The target was a snake toxin/toxin-like domain-containing protein from the common carp, *Cyprinus carpio*; the chain used may be one domain of it.

Target sequence: MGTLSNLLFLLLTVHSVNALKCYVCGSATTNQECNKSEQDCQAPLDTCMTTVGTLGGFTAISKTCSNSKLCTSAAAIASVDNNGNGVQVIIK

The binder was a nanobody, numbered sequentially along the chain shown rather than by an antibody scheme.

Starting binder sequence: QVQLQESGGGLVQAGGSLRLSCAASGSISSDIAMGWYRQAPGKQRELVAVIWKGRTYYADSVKGRFTISRDNAKNTVYLQMDSLRPEDTAVYYCNADSLVNPYYDYWGQGTQVTVSS

Folding the sequences together gives this model.
Amino acid sequence: MGTLSNLLFLLLTVHSVNALKCYVCGSATTNQECNKSEQDCQAPLDTCMTTVGTLGGFTAISKTCSNSKLCTSAAAIASVDNNGNGVQVIIK
Amino acid sequence: QVQLQESGGGLVQAGGSLRLSCAASGSISSDIAMGWYRQAPGKQRELVAVIWKGRTYYADSVKGRFTISRDNAKNTVYLQMDSLRPEDTAVYYCNADSLVNPYYDYWGQGTQVTVSS
């Protein structure tokens, strides 16, 4: 039987452990390179954002902790042309 | 904020050469794609060449005639244009693009290249 003090400790520990984890990479050429490091996202960041850019056959990938507002803003200005060049934003 | 300034444009006879320069206001990481676009009167702006992480891309119309290069110590990118044709007449724009941050997309003001017959 846990005491009320033990239950409160568990609740605080659970909240701390439940921070969102995202891959973080600045500019990688492959997902394998990009997926080498995870970080706990600091509040209020609650969304994992992936950005993929293509230009002249080159591909760059970035992943970071983010939030809905930043992802929506980035997606609104991101675009891909008829040649496949441009930026795509993927929210996970 | 990055400022880009093109130079080296001008009037040249067909078959001639020009070298364009694009100086950046500060250090630009090799992770940033630096490139040249051009826009002829009444046409859409088109990609000419890109250098990114030491790799290069050229539009088919300029392959073998144009060479892009980058001097990181001088924060400058170059476009060597050889065997110029009247069809190369355009305003040439320098661009810096992170490829992954849609807010990092900076342009110079352009430099005119005119190739006479």

The site centred on the target's strand residues T51 to S62, flanked by a loop at S27 and T29 and a helix carrying A74 and I77. Much of it was greasy: L55, F58, A60, I61 and I77. In the starting model, binder residues L47 (framework), V50, W52, R55 and Y57 (CDR2) covered L55, F58 and their neighbours. K53 (CDR2) and D31 (CDR1) met the S27 loop. In CDR3, L99 and V100 lay along the strands, while P102 and Y103 reached the helix. Structures and binding outcomes alike were computed, not measured, and whether any of these designs truly binds is unknown.

## Mutant 1: V100Y and P102F

Both mutations fell in CDR3. The mutant was scored against the working design, here the starting binder, and its predicted binding was judged far worse. The working design stood. V100 had packed against T51, A60, I61 and S62, and P102 against A74 and I77. The model gave no trustworthy position for either new ring, so their contacts could not be read. Both side chains were much larger than those they replaced, and crowding may have been the problem.

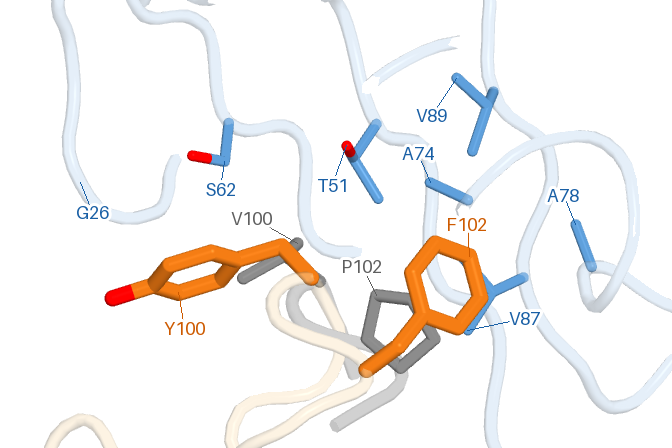
Close-up of V100Y and P102F, with the old side chains gray, the new ones orange and target residues including T51, S62 and A74 blue. Here and below, any dashes link polar atoms that lie close in one sampled model; only those that persist from model to model count as bonds in the text.

## Mutant 2: D31G and Y57F

D31G sat in CDR1 and Y57F in CDR2. With both applied, predicted contact with the target weakened, and the mutant was set aside. D31 had touched S27, and Y57 had packed on G56 and F58. Neither replacement was placed reliably. Glycine has no side chain to offer S27, which may have contributed, but the pair could not be separated.

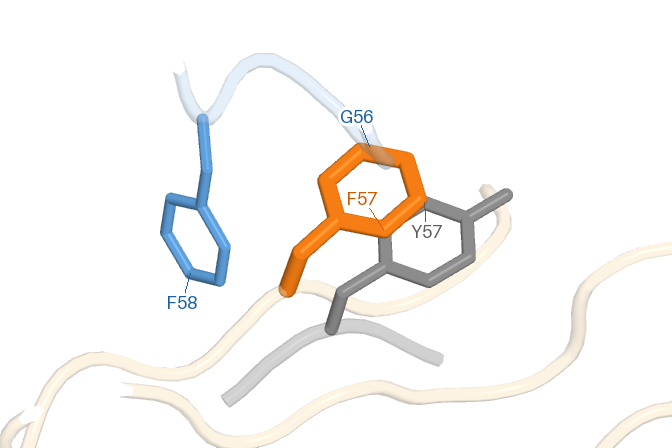
Close-up of Y57F beside target residues G56 and F58.

## Mutant 3: Y57L and P102A

This mutant joined a CDR2 mutation, Y57L, to a CDR3 one, P102A. Scoring placed it about level with the working design in predicted binding, and it was not carried forward. L57 still packed on G56 and F58, as the tyrosine had. A102 kept I77 but lost A74. Elsewhere, the model dropped L47's contact with L55, the backbone hydrogen bond between L99 and G53, and V100's contact with T51. Those losses would suggest a weaker binder, so the contacts did not explain the near tie. Leucine's greasy bulk may have stood in adequately for the tyrosine.

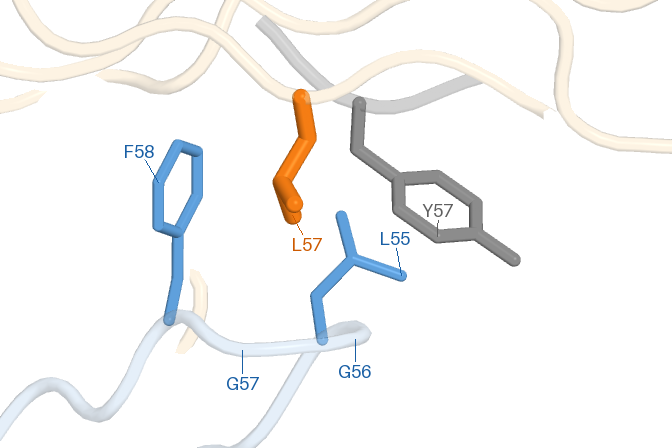
Close-up of Y57L with target residues L55, G56, G57 and F58.

## Mutant 4: Y57F and L99F

Y57F returned in CDR2, now with L99F in CDR3. The binder's predicted hold on the target loosened, so the working design was kept. L99 had packed on L55 and A60 while its backbone hydrogen-bonded to that of G53; Y57 had covered G56 and F58. Neither phenylalanine had a dependable modelled position. The larger ring at 99 may have fitted poorly where leucine had been, though Y57F changed at the same time.

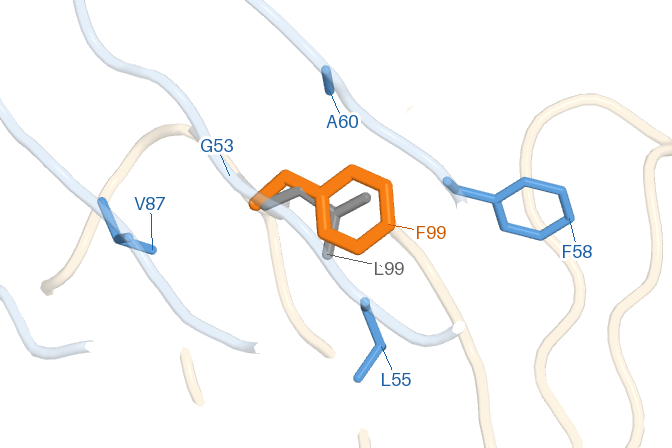
Close-up of L99F with target residues including G53, L55, F58 and A60.

## Mutant 5: V100D and Y103F

Both mutations were in CDR3. Against the target, this form was predicted to perform worse than the working design, which remained in place. V100 had packed on T51, A60, I61 and S62, and Y103 on I77. The new residues could not be positioned with confidence. Aspartate put a negative charge where valine had met A60 and I61, a plausible cost; the share due to Y103F was unknown.

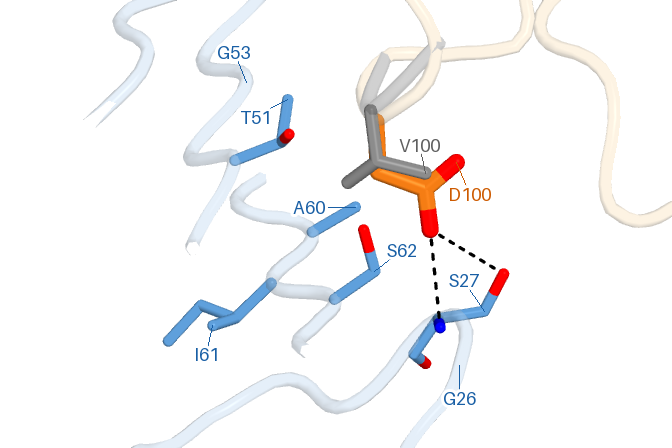
Close-up of V100D with target residues including T51, A60, I61 and S62.

## Mutant 6: K53R and N101S

K53R lay in CDR2 and N101S in CDR3. Scored against the working design, the mutant was judged better in predicted binding and became the new working design. K53 had hydrogen-bonded to the backbone of S27 and packed on T29. R53 bonded to both the backbone and the side chain of S27. N101 had made no steady contact; S101 grazed T51 and V87. V100 gained S27 but lost T51, P102 gained A78 and V87, and D31 lost S27. Arginine's greater capacity for hydrogen bonding may have helped at S27, but N101S could have shared the credit.

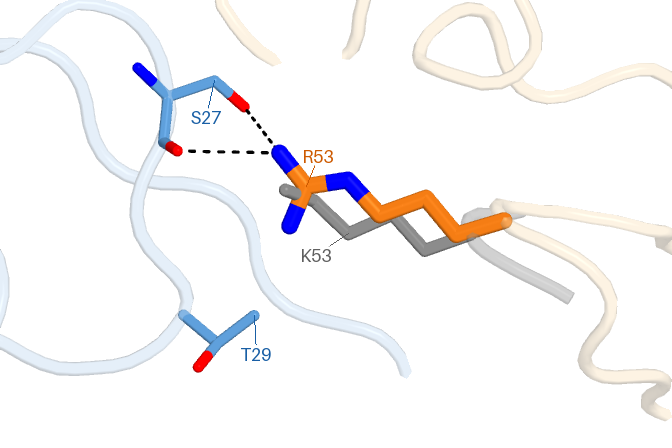
Close-up of K53R with target residues S27 and T29.

## Mutant 7: R55H and Y103K

R55H was in CDR2 and Y103K in CDR3. With these applied, contact with the target was predicted to weaken severely, and the mutant was dropped. R55 had packed on F58. Y103 had packed on A74 and I77, its side chain also hydrogen-bonding to the backbone of A74. Neither new residue settled into a reliable pose. Lysine removed the aromatic ring and brought a charge towards I77, which probably suited that spot poorly.

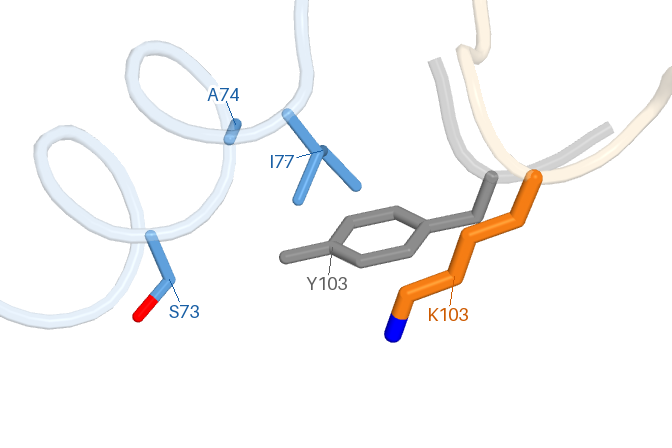
Close-up of Y103K with target residues S73, A74 and I77.

## Mutant 8: V50R and R55P

Both mutations were in CDR2. Scoring placed the mutant far below the working design in predicted binding, and nothing was carried forward. V50 had packed on L55 and F58, and R55 on F58. The model could not place either replacement securely. A large, charged arginine where small, greasy valine had met two hydrophobic residues was a likely cost, though R55P also removed a long side chain.

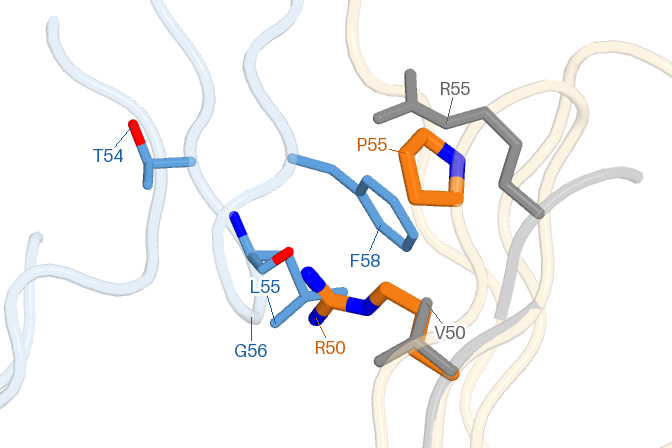
Close-up of V50R and R55P laid onto the earlier design's pose, with target residues including L55 and F58.

## Mutant 9: I32N and D97R

I32N sat in CDR1 and D97R in CDR3. The predicted hold on the target tightened, and this mutant became the working design. Residue 32 had no steady contact before or after. D97 had only brushed V87, whereas R97 packed on L55. L99 lost its packing on G53. Arginine's longer side chain may have let position 97 reach L55, but I32N was not tested apart from it.

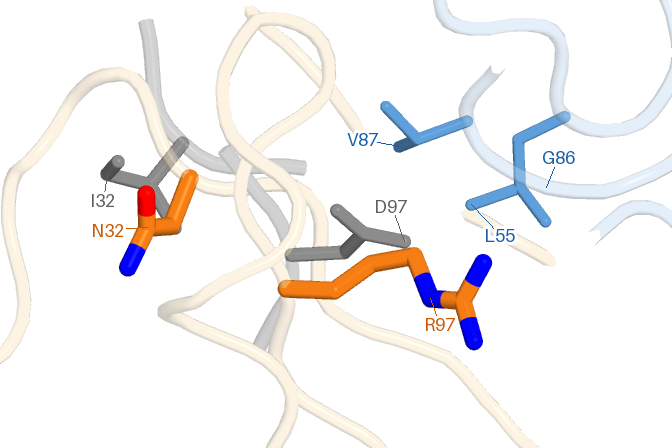
Close-up of D97R and I32N with target residues L55, G86 and V87.

## Mutant 10: Y57M and L99K

Y57M was in CDR2 and L99K in CDR3. Against the target, this form was predicted to perform far worse than the working design, which was retained. Y57 had packed on G56 and F58; L99 had packed on L55 and A60 and held G53 through its backbone. The new contacts were too uncertain to interpret. Lysine's charge probably sat badly where leucine had met L55 and A60.

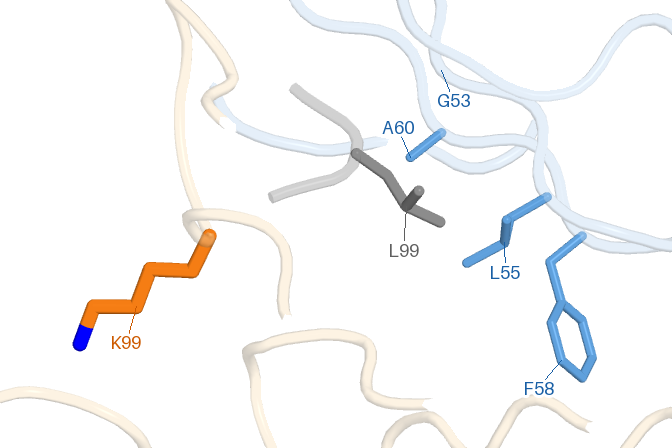
Close-up of L99K laid onto the earlier design's pose, with target residues G53, L55, F58 and A60.

## Mutant 11: T56G and Y57F

These were neighbouring CDR2 mutations. Scored against the working design, the mutant was judged about equivalent in predicted binding, and the working design was kept. Residue 56 grazed F58 both as threonine and as glycine. F57 kept the tyrosine's packing on G56 and F58 and added G57. The preserved aromatic ring may explain why losing the hydroxyl cost little here.

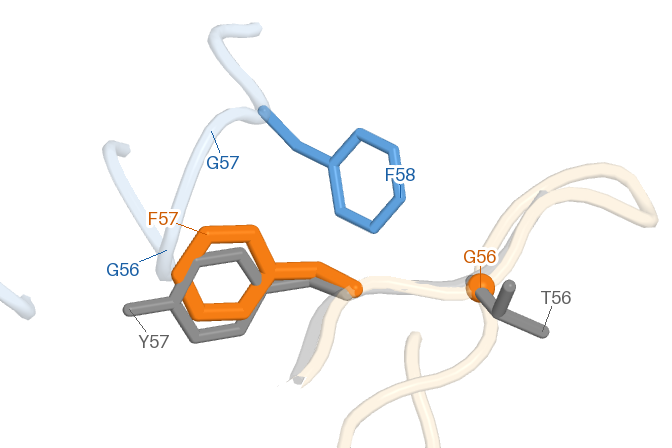
Close-up of Y57F and T56G with target residues G56, G57 and F58.

## Mutant 12: Y57F and L99Q

Y57F was paired this time with L99Q in CDR3. Contact with the target was predicted to weaken greatly, and the mutant went no further. F57 held G56 and F58 just as the tyrosine had. Q99 kept the backbone hydrogen bond with G53 and the packing on A60, but lost L55; L47 lost L55 as well. Polar glutamine was probably a poor match for L55. With residue 57's contacts intact, suspicion fell mainly on L99Q, without proof.

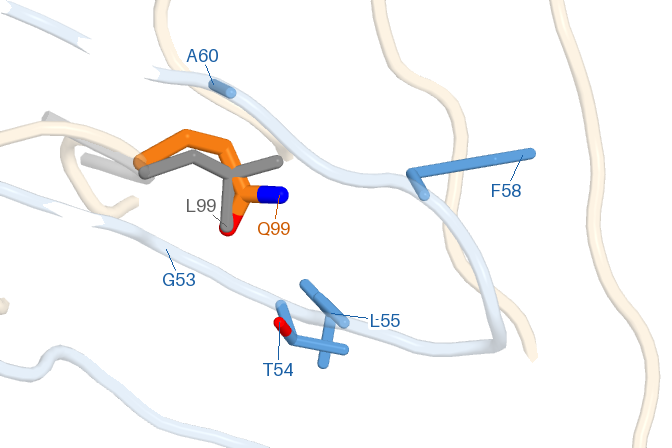
Close-up of L99Q with target residues including G53, L55 and A60.

## Mutant 13: Y57T and R97Y

Y57T was in CDR2 and R97Y in CDR3. Scoring placed the mutant below the working design in predicted binding, so it was not adopted. T57 still packed on G56 and F58, and its side chain hydrogen-bonded to G56's backbone. Y97 kept L55 and added packing and side-chain bonds to the backbone at G86 and V87. R53 regained the backbone of S27. L99 gained G53 and F58 but lost L55, as did L47. The contacts did not settle why a mutant with so many gains scored worse.

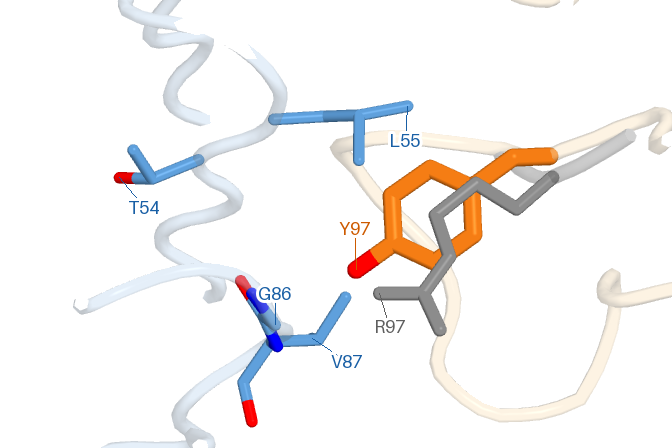
Close-up of R97Y with target residues T54, L55, G86 and V87.

## Mutant 14: V100A and S101D

Both mutations were adjacent in CDR3. The binder's predicted hold loosened, and the working design was unchanged. V100 had packed on S27, A60 and S62; A100 only skimmed S27, T51 and S62. S101's light touches on T51 and V87 vanished with aspartate. R53's bond moved from the side chain of S27 to its backbone, Y103's from the backbone of A74 to that of S73, and L99 gained G53. Alanine was probably too small to fill valine's place, though S101D may have added to the loss.

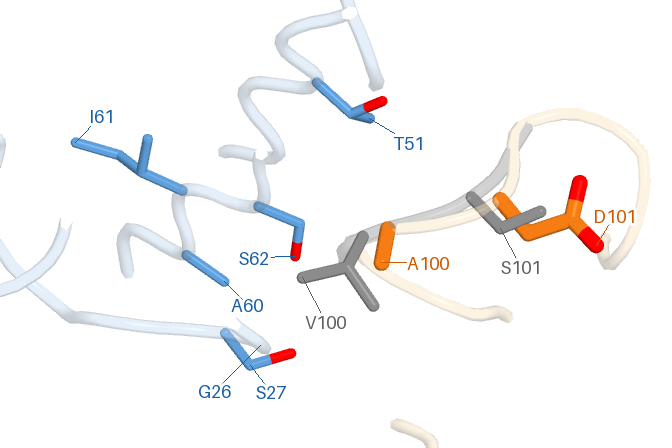
Close-up of V100A and S101D with target residues including S27, A60, I61 and S62.

## Mutant 15: R53W and Y103H

R53W was in CDR2 and Y103H in CDR3. Against the target, this form was predicted to perform far worse than the working design, and it was discarded. R53 had hydrogen-bonded to S27; W53 made no steady contact. H103 kept I77 but lost both the packing on A74 and the bond to its backbone. V100 also lost S27. The missing hydrogen bonds at both positions offered a reasonable explanation, without dividing the blame.

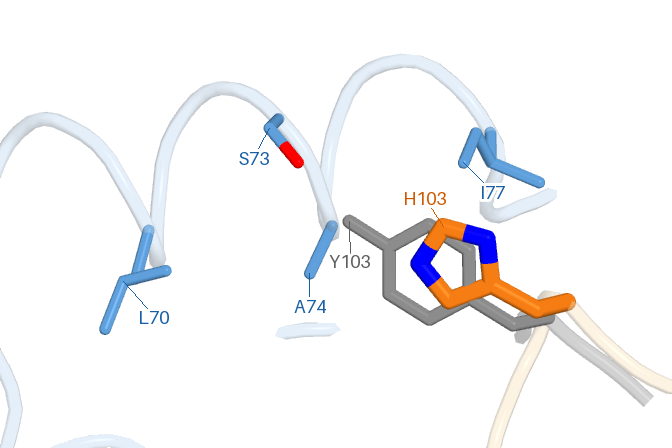
Close-up of Y103H with target residues L70, S73, A74 and I77.

## Mutant 16: V50A and S101K

V50A was in CDR2 and S101K in CDR3. Scored against the working design, the mutant was judged worse in predicted binding and was not kept. A50 still packed on L55 but no longer on F58. K101 lost the faint contacts with T51 and V87. R97 lost L55; V100 exchanged S27 for I61, and L99 gained G53. Alanine's smaller side chain probably covered the greasy patch less well, with S101K a possible contributor.

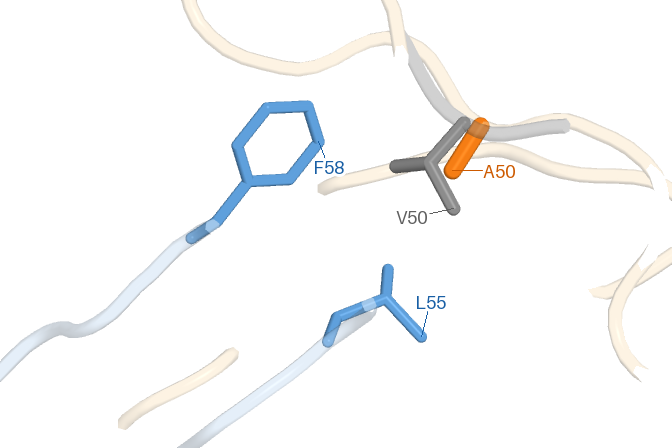
Close-up of V50A with target residues L55 and F58.

## Mutant 17: L99Y and Y103R

Both mutations were in CDR3. Contact with the target was predicted to weaken greatly, and the working design stayed. L99 had packed on L55 and A60 with its backbone bonded to G53; Y103 had packed on A74 and I77 and bonded to A74's backbone. No reliable placement emerged for either new side chain. Tyrosine was bulkier and more polar than leucine, and arginine brought charge near I77, so either could have done harm.

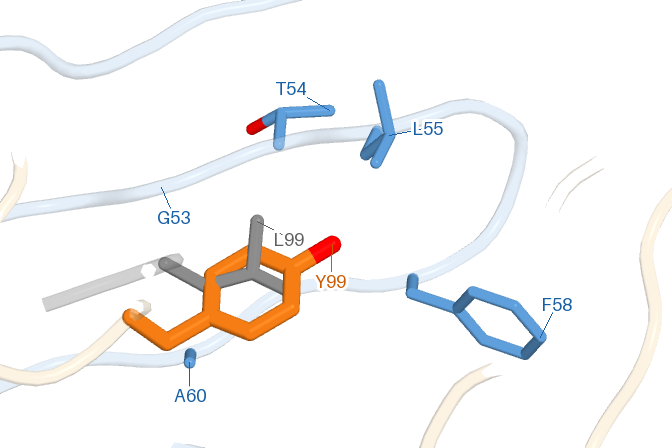
Close-up of L99Y laid onto the earlier design's pose, with target residues including G53, L55, F58 and A60.

## Mutant 18: M34L and Y104F

M34L was in CDR1 and Y104F in CDR3. Scoring placed the mutant above the working design in predicted binding, and it was carried forward. Neither position had steady contact with the target before or after, so the contacts did not explain the gain. An indirect effect, through packing within the nanobody, was possible but not shown.

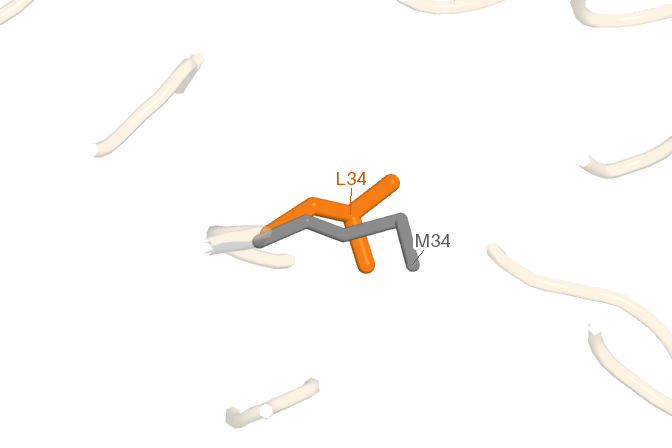
Close-up of M34L, where no target residue lies close enough to be drawn.

## Final design

The last working design was the overall best, carrying I32N, M34L, K53R, D97R, N101S and Y104F. Its predicted binding was far better than the starting design's, and its interface was modelled with confidence.

Final binder sequence: QVQLQESGGGLVQAGGSLRLSCAASGSISSDNALGWYRQAPGKQRELVAVIWRGRTYYADSVKGRFTISRDNAKNTVYLQMDSLRPEDTAVYYCNARSLVSPYFDYWGQGTQVTVSS

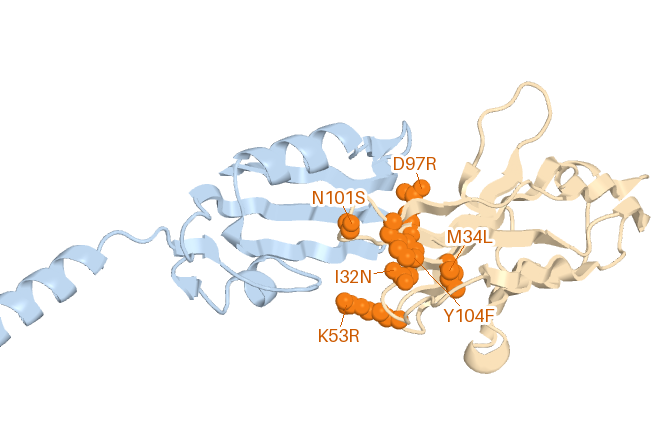
The whole final complex, target pale blue and binder pale orange, with the side chains that differ from the start as orange spheres.

## What this target wants from a binder

The predictions favored a greasy centre. Leucine at 99 lay on L55 and A60 with its backbone bonded to G53, and phenylalanine, tyrosine, lysine and glutamine all scored lower there, always alongside a second mutation. Valine suited 100 and 50: alanine, aspartate and tyrosine scored lower at 100, as did arginine and alanine at 50, again in pairs. The advice is to keep medium-sized hydrophobic residues at these positions and avoid charge.

Position 57 covered G56 and F58 and looked more forgiving. Leucine and phenylalanine each appeared in a mutant that roughly matched the working design, so the tyrosine hydroxyl seemed dispensable. At 102, alanine was similarly tolerated in the mutant with Y57L, despite losing a contact.

At the edges, polar reach was favored. Arginine at 53 bonded to S27, and tyrosine at 103 combined packing on A74 and I77 with a bond to A74's backbone. Tryptophan at 53, and lysine, histidine or arginine at 103, appeared only in much weaker-scoring mutants. Arginine at 55 is best left packing on F58, and arginine at 97 is a reasonable choice for reaching L55, though neither effect was isolated. The gain seen with M34L and Y104F is a reminder that positions away from the target can matter too, for reasons these contacts do not reveal.